Redesigning a nanobody against the BRCT domain of a DNA ligase

The surface covered by this nanobody ran from lysine-bearing loops, across strand residues, to a helix on the BRCT domain of DNA ligase from Caldicellulosiruptor saccharolyticus. Every structure and outcome here was computed, and none was measured.

Target sequence: AKSDILKGYTFVLTGALSKYSRSQAKEILESLGARVSESVSKKTTAVIVGEDPGSKLTKAQELNVKILYEQDFERLISAKSHEEVEKILM

Starting nanobody: QVQLVESGGGMVQPGGSLRLSCAASGFPLSTHFMSWVRRAPGKGPEWVSDIFVRLNRTWYADSVKGRFTISRDNAKNTLYLQMNSLKPEDTALYYCARSEGADDDIIDHWGQGTQVTVSS

Computed backbone of the complex, before any changes:
């Protein structure tokens, strides 16, 4: 990773983002120190939801996991401080 | 290196309260998920509560929800479990545990445990 600003957080991607492929979004998050998982659990930090999301959105809702959309994703990857990240993810 | 040392257990009557402590060394609590896990006589481990300190997110097993509270003191690098309205079913060896991330079921460190006995 080129940074650790997202170290300790785990994200799940679902649906299609308009500006990023799934693999591009994954690589960006990992370059910032995050883990990207294929399944949603109660300990998932947030699910990042694009267009036409599948069952992972339903699972996130059932488990009361934080949901972020593309605008939130863009703020997250542009954040300059841990405090800024925490505000987005709280 | 990494150590987790539990304390605060004891014998208590039903309806009583205890506060367990877990002194952590070798890492800051804020960098990991922390858990309380218990093992009743003759049974396997049972999850009690989790905390992700950085985002102030907590989780509880249904059997303890409303009665137990997980918390921490950053200055002392210590995790707590406040146990109220204790029942005989809460009798167990209580462990503090650390894991690296969400959905990773690998606990990488355990304490030695502290015994809680609830009986009349």
């Amino acid at each position: 990773a080129k940074s650790d600003i997202l170290k300790g957080y785990t994200f799940v991607l679902t649906g299609a983002l308009s500006k990023y492929s799934r693999s591009q979004a994954k690589e960006i998050l990992e370059s910032l120190g995050a883990r990207v998982s294929e399944s949603v659990s109660k300990k998932t930090t947030a699910v990042i939801v694009g267009e036409d999301p599948g069952s992972k959105l339903t699972k996130a809702q059932e488990l009361n996991v934080k949901i972020l959309y593309e605008q939130d994703f863009e703020r997250l990857i542009s954040a300059k401080s841990h405090e800024e990240v925490e505000k987005i993810l709280m | 290196q990494v150590q987790l040392v539990e304390s605060g257990g004891g014998m208590v009557q039903p309806g009583g309260s205890l506060r367990l402590s877990c002194a952590a060394s070798g890492f800051p609590l804020s960098t990991h998920f922390m858990s309380w896990v218990r093992r009743a006589p003759g049974k396997g481990p049972e999850w009690v509560s989790d905390i992700f300190v950085r985002l102030n997110r907590t989780w509880y097993a249904d059997s303890v929800k409303g009665r137990f509270t997980i918390s921490r003191d950053n200055a002392k690098n210590t995790l707590y479990l406040q146990m109220n309205s204790l029942k005989p079913e809460d009798t167990a060896l209580y462990y503090c545990a650390r894991s690296e991330g969400a959905d990773d079921d690998i606990i990488d460190h355990w304490g030695q445990g502290t015994q809680v006995t609830v009986s009349s």

Residues are numbered sequentially along each chain, without an antibody scheme. Each variant was made from, and compared with, the best design so far, called the template.

(1) Replacing arginine 54 with glutamine and arginine 57 with tyrosine was predicted to diminish binding greatly. Both arginines lay in CDR2, the second binding loop. Arg54 had hydrogen-bonded to the target backbone at Lys7, and Arg57 at Thr45 and Leu89. The variant could not be placed reliably, perhaps because neither replacement matches arginine as a donor to backbone oxygens.

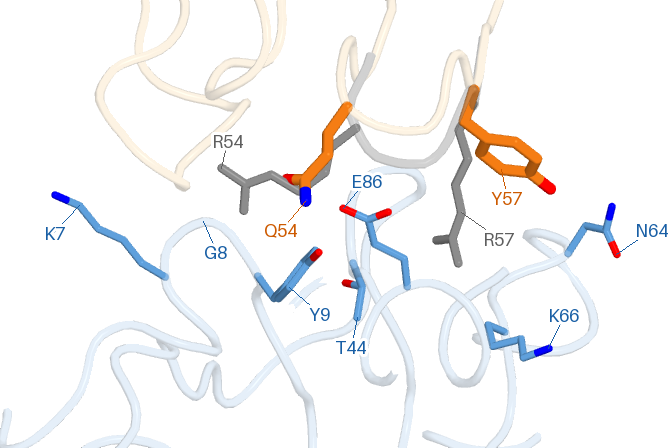
Arginine 54 to glutamine and arginine 57 to tyrosine, overlaid on the earlier pose near target Lys7 and Tyr9, with old side chains gray, new ones orange and target residues blue. Dashes in these pictures mark polar contacts in a single prediction; the text counts only contacts that most of the models share.

(2) Phenylalanine 33 to glutamate in CDR1, with leucine 55 to histidine in CDR2, ranked far worse. Phe33 had rested against target Lys43, and Leu55 against target Tyr9, Glu86 and Leu89. No dependable complex emerged, suggesting that at least one site needed nonpolar packing.

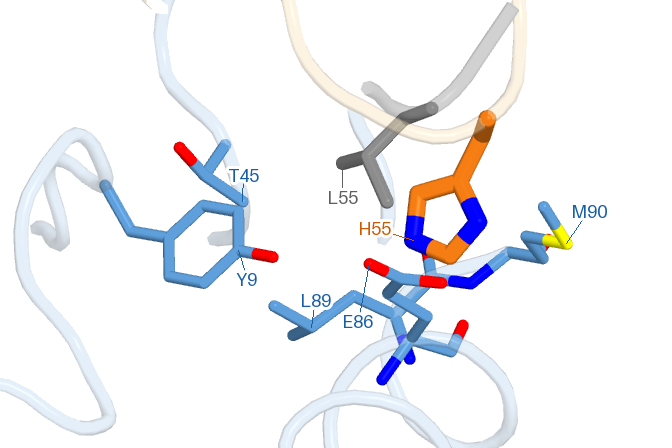
Leucine 55 to histidine, overlaid on the earlier pose near target Tyr9, Glu86 and Leu89.

(3) A variant combining serine 30 to arginine, asparagine 56 to glycine and aspartate 103 to glutamate ranked better and became the template. Arg30 formed a salt bridge with target Glu86, where serine had made no lasting contact. In CDR3, the longer Glu103 hydrogen-bonded to target Ser37 in place of Ser41, while position 56 stayed out of contact. The salt bridge plausibly helped, but no replacement was tested alone.

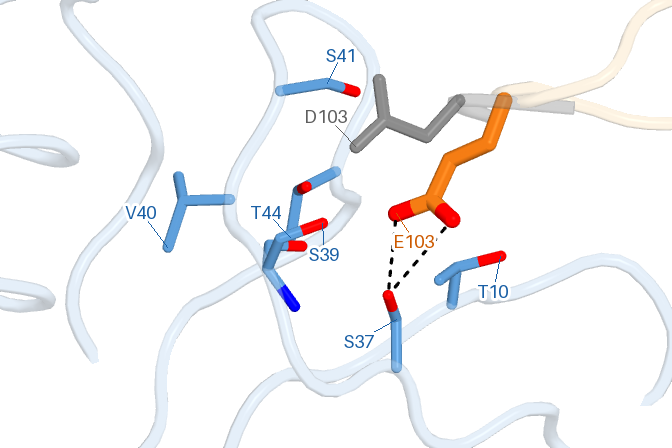
Aspartate 103 to glutamate, with target Ser37 and Ser41.

(4) Predicted binding diminished sharply on changing arginine 57 to tryptophan and tryptophan 59 to glutamine. In the template, Arg57 bonded to the target backbone and Trp59 lay against target Lys42 and Lys43. The variant's position was uncertain, but losing either the arginine's bonds or a broad ring beside the lysines could have been responsible.

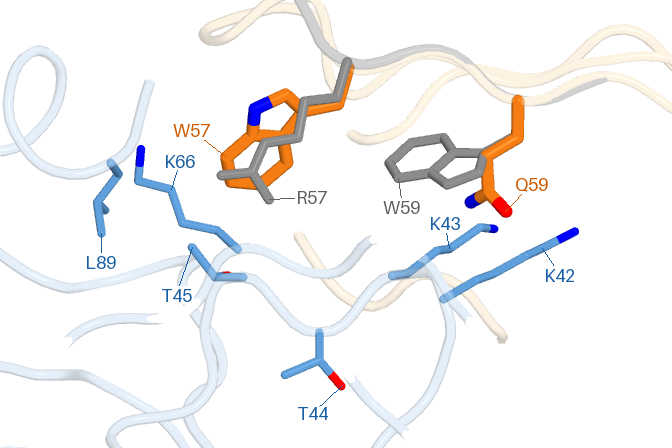
Arginine 57 to tryptophan and tryptophan 59 to glutamine, overlaid on the earlier pose near target Lys42, Lys43 and Thr45.

(5) Arginine 57 to glutamate, paired with aspartate 105 to leucine in CDR3, ranked far worse. Glutamate cannot donate arginine's hydrogen bonds, and leucine cannot keep Asp105's salt bridge to target Lys43. Either loss might explain why no convincing binding mode appeared.

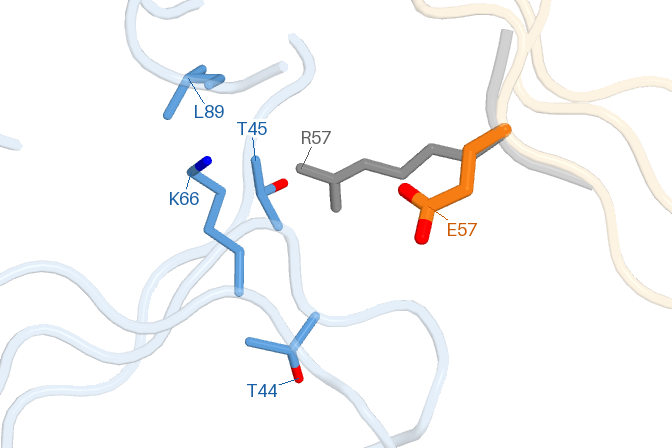
Arginine 57 to glutamate, overlaid on the earlier pose near target Thr45 and Leu89.

(6) On its own, phenylalanine 52 to leucine in CDR2 was predicted to diminish binding. The ring had leaned on target Tyr9, and without it the nanobody had no reliable placement. Aromatic packing there apparently mattered in this template.

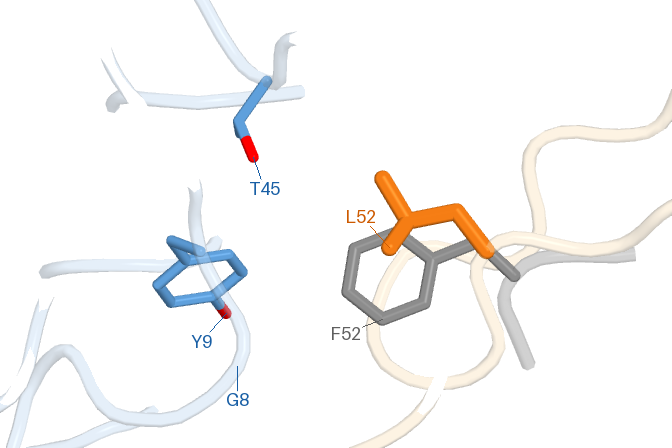
Phenylalanine 52 to leucine, with target Gly8, Tyr9 and Thr45.

(7) Threonine 31 to tyrosine, together with phenylalanine 52 to leucine, ranked better, and both were kept. Tyr31 in CDR1 lay against target Lys7, where threonine had made no steady contact, while Leu52 only grazed target Gly8 and Thr45. The binder's Arg54 gained hydrogen bonds to target Tyr9 and the Ile5 backbone, and its Asp50 switched from target Lys43 to Lys42. Since Leu52 alone had ranked worse, the gain pointed to the tyrosine.

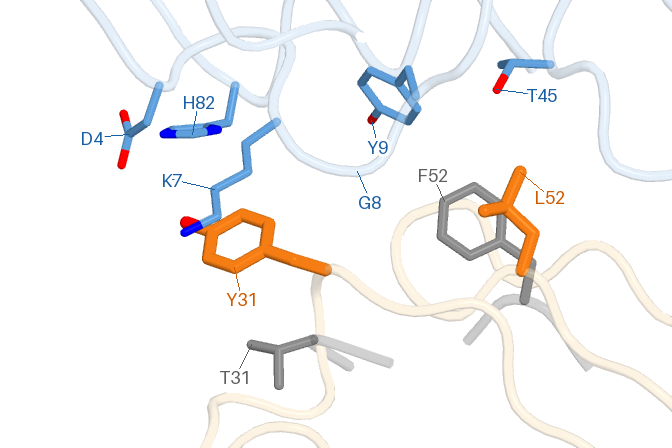
Threonine 31 to tyrosine and phenylalanine 52 to leucine, with target Lys7, Gly8 and Tyr9.

(8) Changing isoleucine 106 to tryptophan left the ranking essentially unchanged, so the template stood. This CDR3 isoleucine had only brushed target Lys43, and the larger ring found no lasting partner.

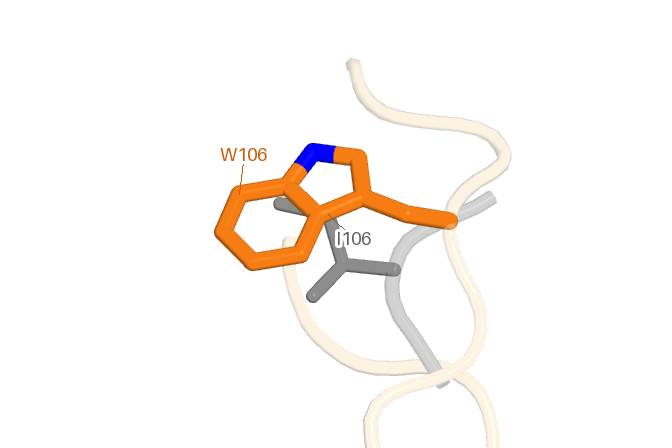
Isoleucine 106 to tryptophan, with no target residue near enough to be drawn.

(9) Phenylalanine 33 to isoleucine was predicted to boost binding and entered the template. Ile33 preserved the packing against target Lys43. The binder's Asp50 moved its salt bridge back to that lysine, and its Trp59 gained a hydrogen bond to the target's Lys42 backbone. The smaller nonpolar side chain may have let its neighbors settle around this loop.

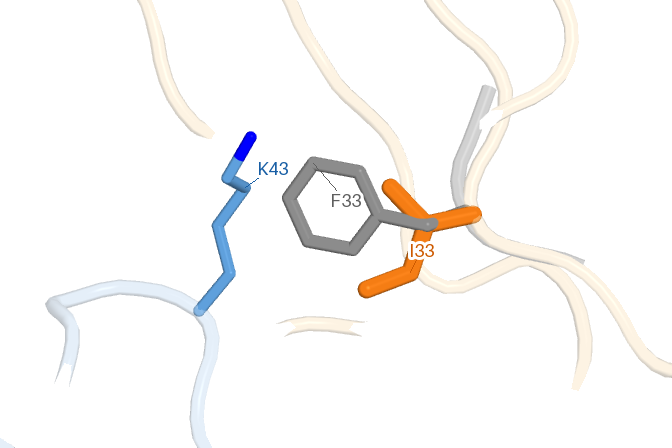
Phenylalanine 33 to isoleucine, with target Lys43.

(10) Alanine 102 to methionine and aspartate 104 to glutamate, both in CDR3, together ranked worse. Ala102 had fitted against target Thr10 and Lys43, its backbone bonding to target Ser41. Methionine lay on target Arg35 instead, and the binder's Glu103 lost its bond to Ser37. Position 104 stayed marginal, so bulk at 102 seemed the likelier cause.

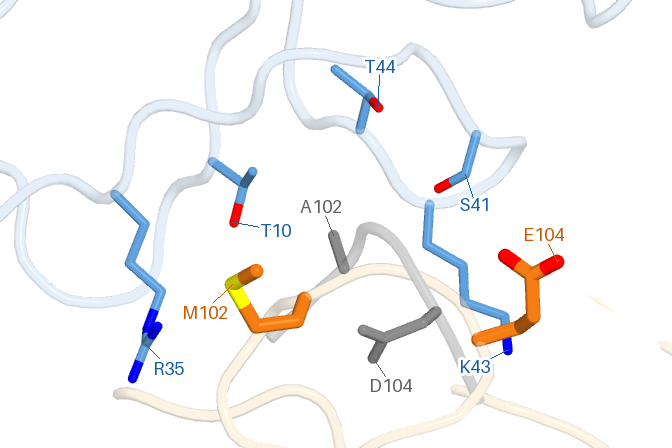
Alanine 102 to methionine and aspartate 104 to glutamate, with target Thr10, Arg35, Ser41 and Lys43.

(11) With tyrosine 31 changed to aspartate, alanine 102 to proline and glutamate 103 to aspartate, the variant ranked far worse. Asp31 still met target Lys7 and Asp103 still bonded to Ser37, but Pro102 made only glancing contacts. The binder's Arg54 also lost its hydrogen bonds to target Ile5, Lys7 and Tyr9. Proline's rigidity and the missing tyrosine ring were both plausible causes.

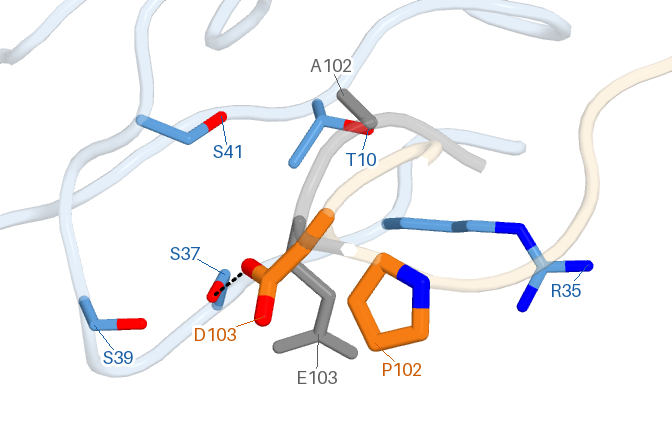
Alanine 102 to proline and glutamate 103 to aspartate near target Thr10, Arg35 and Ser37, with the old binder overlaid on the new pose.

(12) Arginine 30 to serine, tyrosine 31 to aspartate and glutamate 103 to aspartate were jointly predicted to diminish binding greatly. Position 30 had no stable contact before or after, and Asp103 merely skimmed target Ser37. Although Asp31 remained against target Lys7, the binder's Arg54 lost bonds to Ile5, Tyr9 and His82. Placing an acid beside the lysine evidently did not compensate.

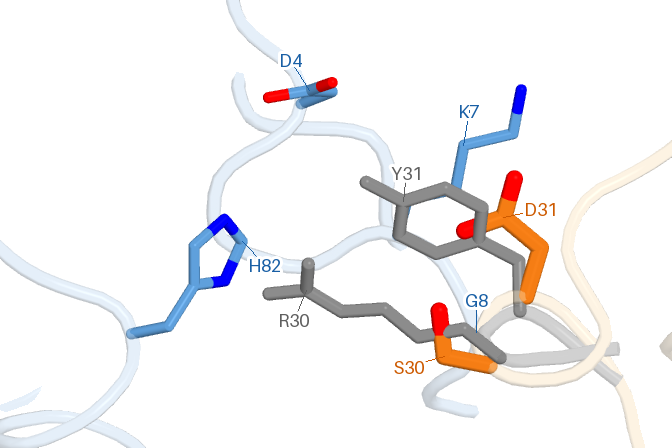
Arginine 30 to serine and tyrosine 31 to aspartate, with target Asp4, Lys7 and His82.

(13) The combination of aspartate 50 to glutamate and arginine 57 to leucine ranked far worse. It lengthened the CDR2 acid paired with target Lys43 and removed Arg57's hydrogen-bonding group, leaving no trustworthy model of the complex. Every variant lacking Arg57 had behaved this way, though each carried a second replacement.

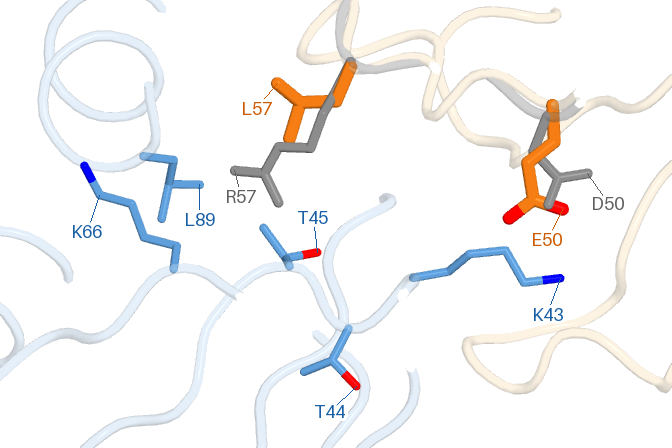
Aspartate 50 to glutamate and arginine 57 to leucine, overlaid on the earlier pose near target Lys43, Thr45 and Leu89.

(14) Arginine 54 to asparagine, with alanine 102 to methionine, greatly diminished predicted binding. Arg54 had bonded to target Ile5, Lys7, Tyr9 and His82, whereas the shorter asparagine reached only Tyr9. Met102 lay against target Thr10 and Arg35 through Ser37, while the binder's Trp59 lost hold of Lys42 and Lys43. A new bond from its Asp104 to target Ser41 seemingly could not offset these losses.

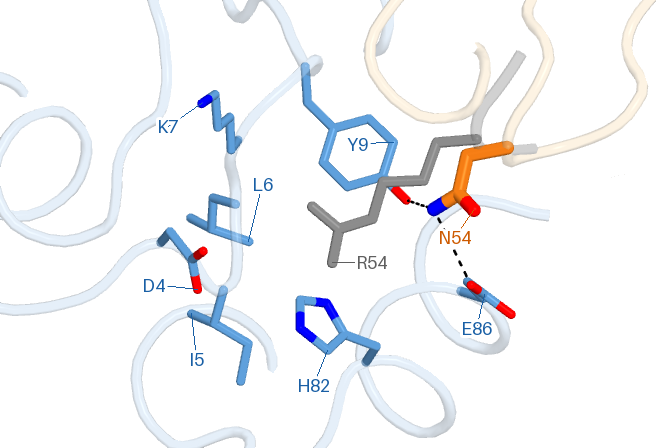
Arginine 54 to asparagine, with target Ile5, Lys7, Tyr9 and His82.

(15) Returning arginine 30 to serine and tyrosine 31 to threonine ranked worse. Thr31 still touched target Lys7, and Leu52 gained contact with target Tyr9, but Arg54 again lost its bonds to target Ile5, Tyr9 and His82. This supported the inference that Tyr31 helped position Arg54.

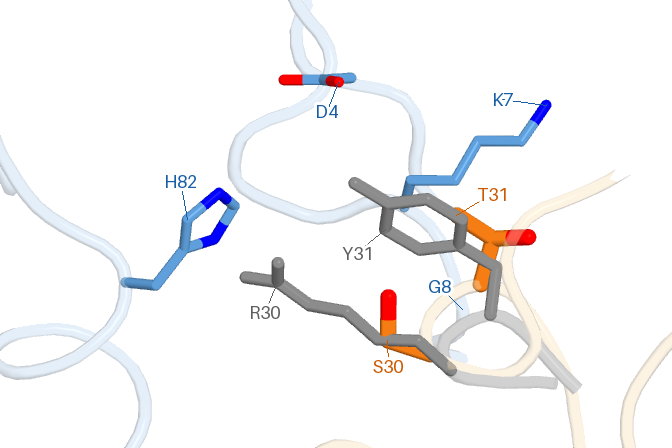
Arginine 30 to serine and tyrosine 31 to threonine, with target Lys7 and His82.

(16) Tyrosine 31 to isoleucine, alongside aspartate 105 to glutamate, ranked far worse. Ile31 left target Lys7 and only brushed Gly8, and the binder's Arg54 no longer rested on target His82. Position 105 remained peripheral, so loss of the flat ring was the more likely explanation.

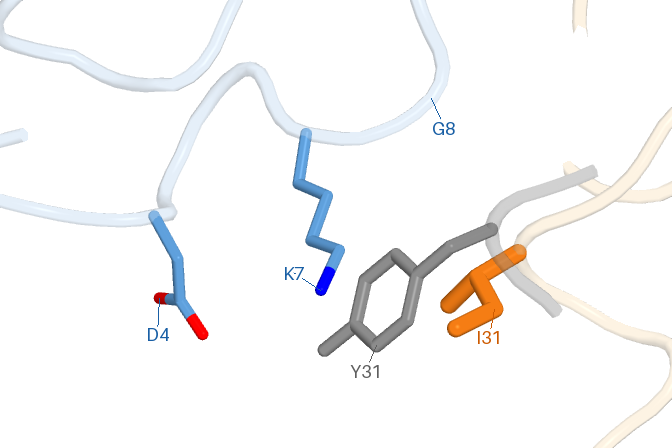
Tyrosine 31 to isoleucine, with target Asp4, Lys7 and Gly8.

(17) Proline 28 to serine in CDR1, with isoleucine 106 to alanine in CDR3, was predicted to boost binding, and both were retained. Neither position made steady target contact before or after, so direct contacts did not explain the gain. The binder's Arg30 did recover its salt bridge to target Glu86, possibly because removing proline relaxed the loop.

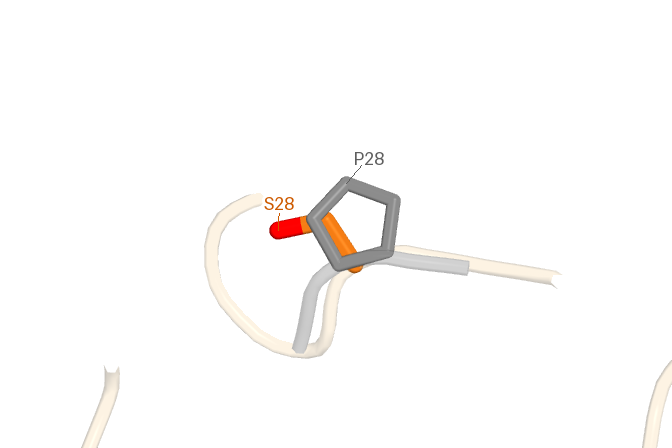
Proline 28 to serine, with no target residue near enough to be drawn.

Variant 17 was the best design overall. It ranked far better than the starting nanobody, and its interface was predicted with confidence. It carried Ser28, Arg30, Tyr31, Ile33, Leu52, Gly56, Glu103 and Ala106.

Final nanobody: QVQLVESGGGMVQPGGSLRLSCAASGFSLRYHIMSWVRRAPGKGPEWVSDILVRLGRTWYADSVKGRFTISRDNAKNTLYLQMNSLKPEDTALYYCARSEGAEDDAIDHWGQGTQVTVSS

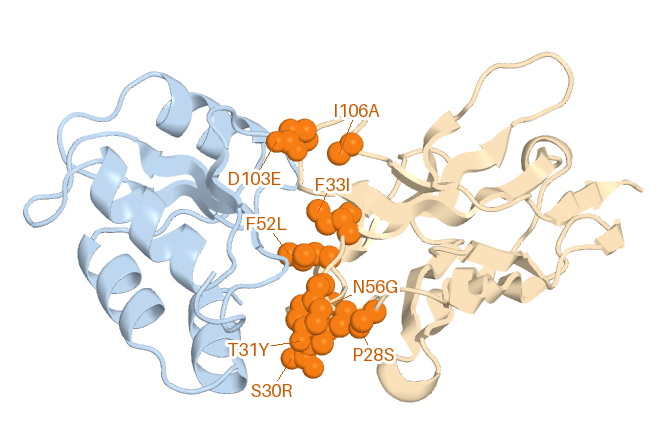
The final complex, with the target pale blue, the binder pale orange and side chains that differ from the start as orange spheres.

The predictions favored a binder anchored through CDR2. Long hydrogen-bond donors, Arg54 and Arg57, reached the target backbone, while nonpolar Leu55 lay against target Tyr9, Glu86 and Leu89. Target Lys43 was best served by an acid at binder position 50, isoleucine rather than phenylalanine at 33, tryptophan at 59 and a small alanine at 102. In CDR1, tyrosine at 31 suited target Lys7, and arginine at 30 could pair with target Glu86.

The predictions disfavored variants that gave up either CDR2 arginine or Tyr31, made positions 33 and 55 polar, or put methionine or proline at 102, although all of these were tested only in combinations. Leucine at 52 was favored only in the company of Tyr31.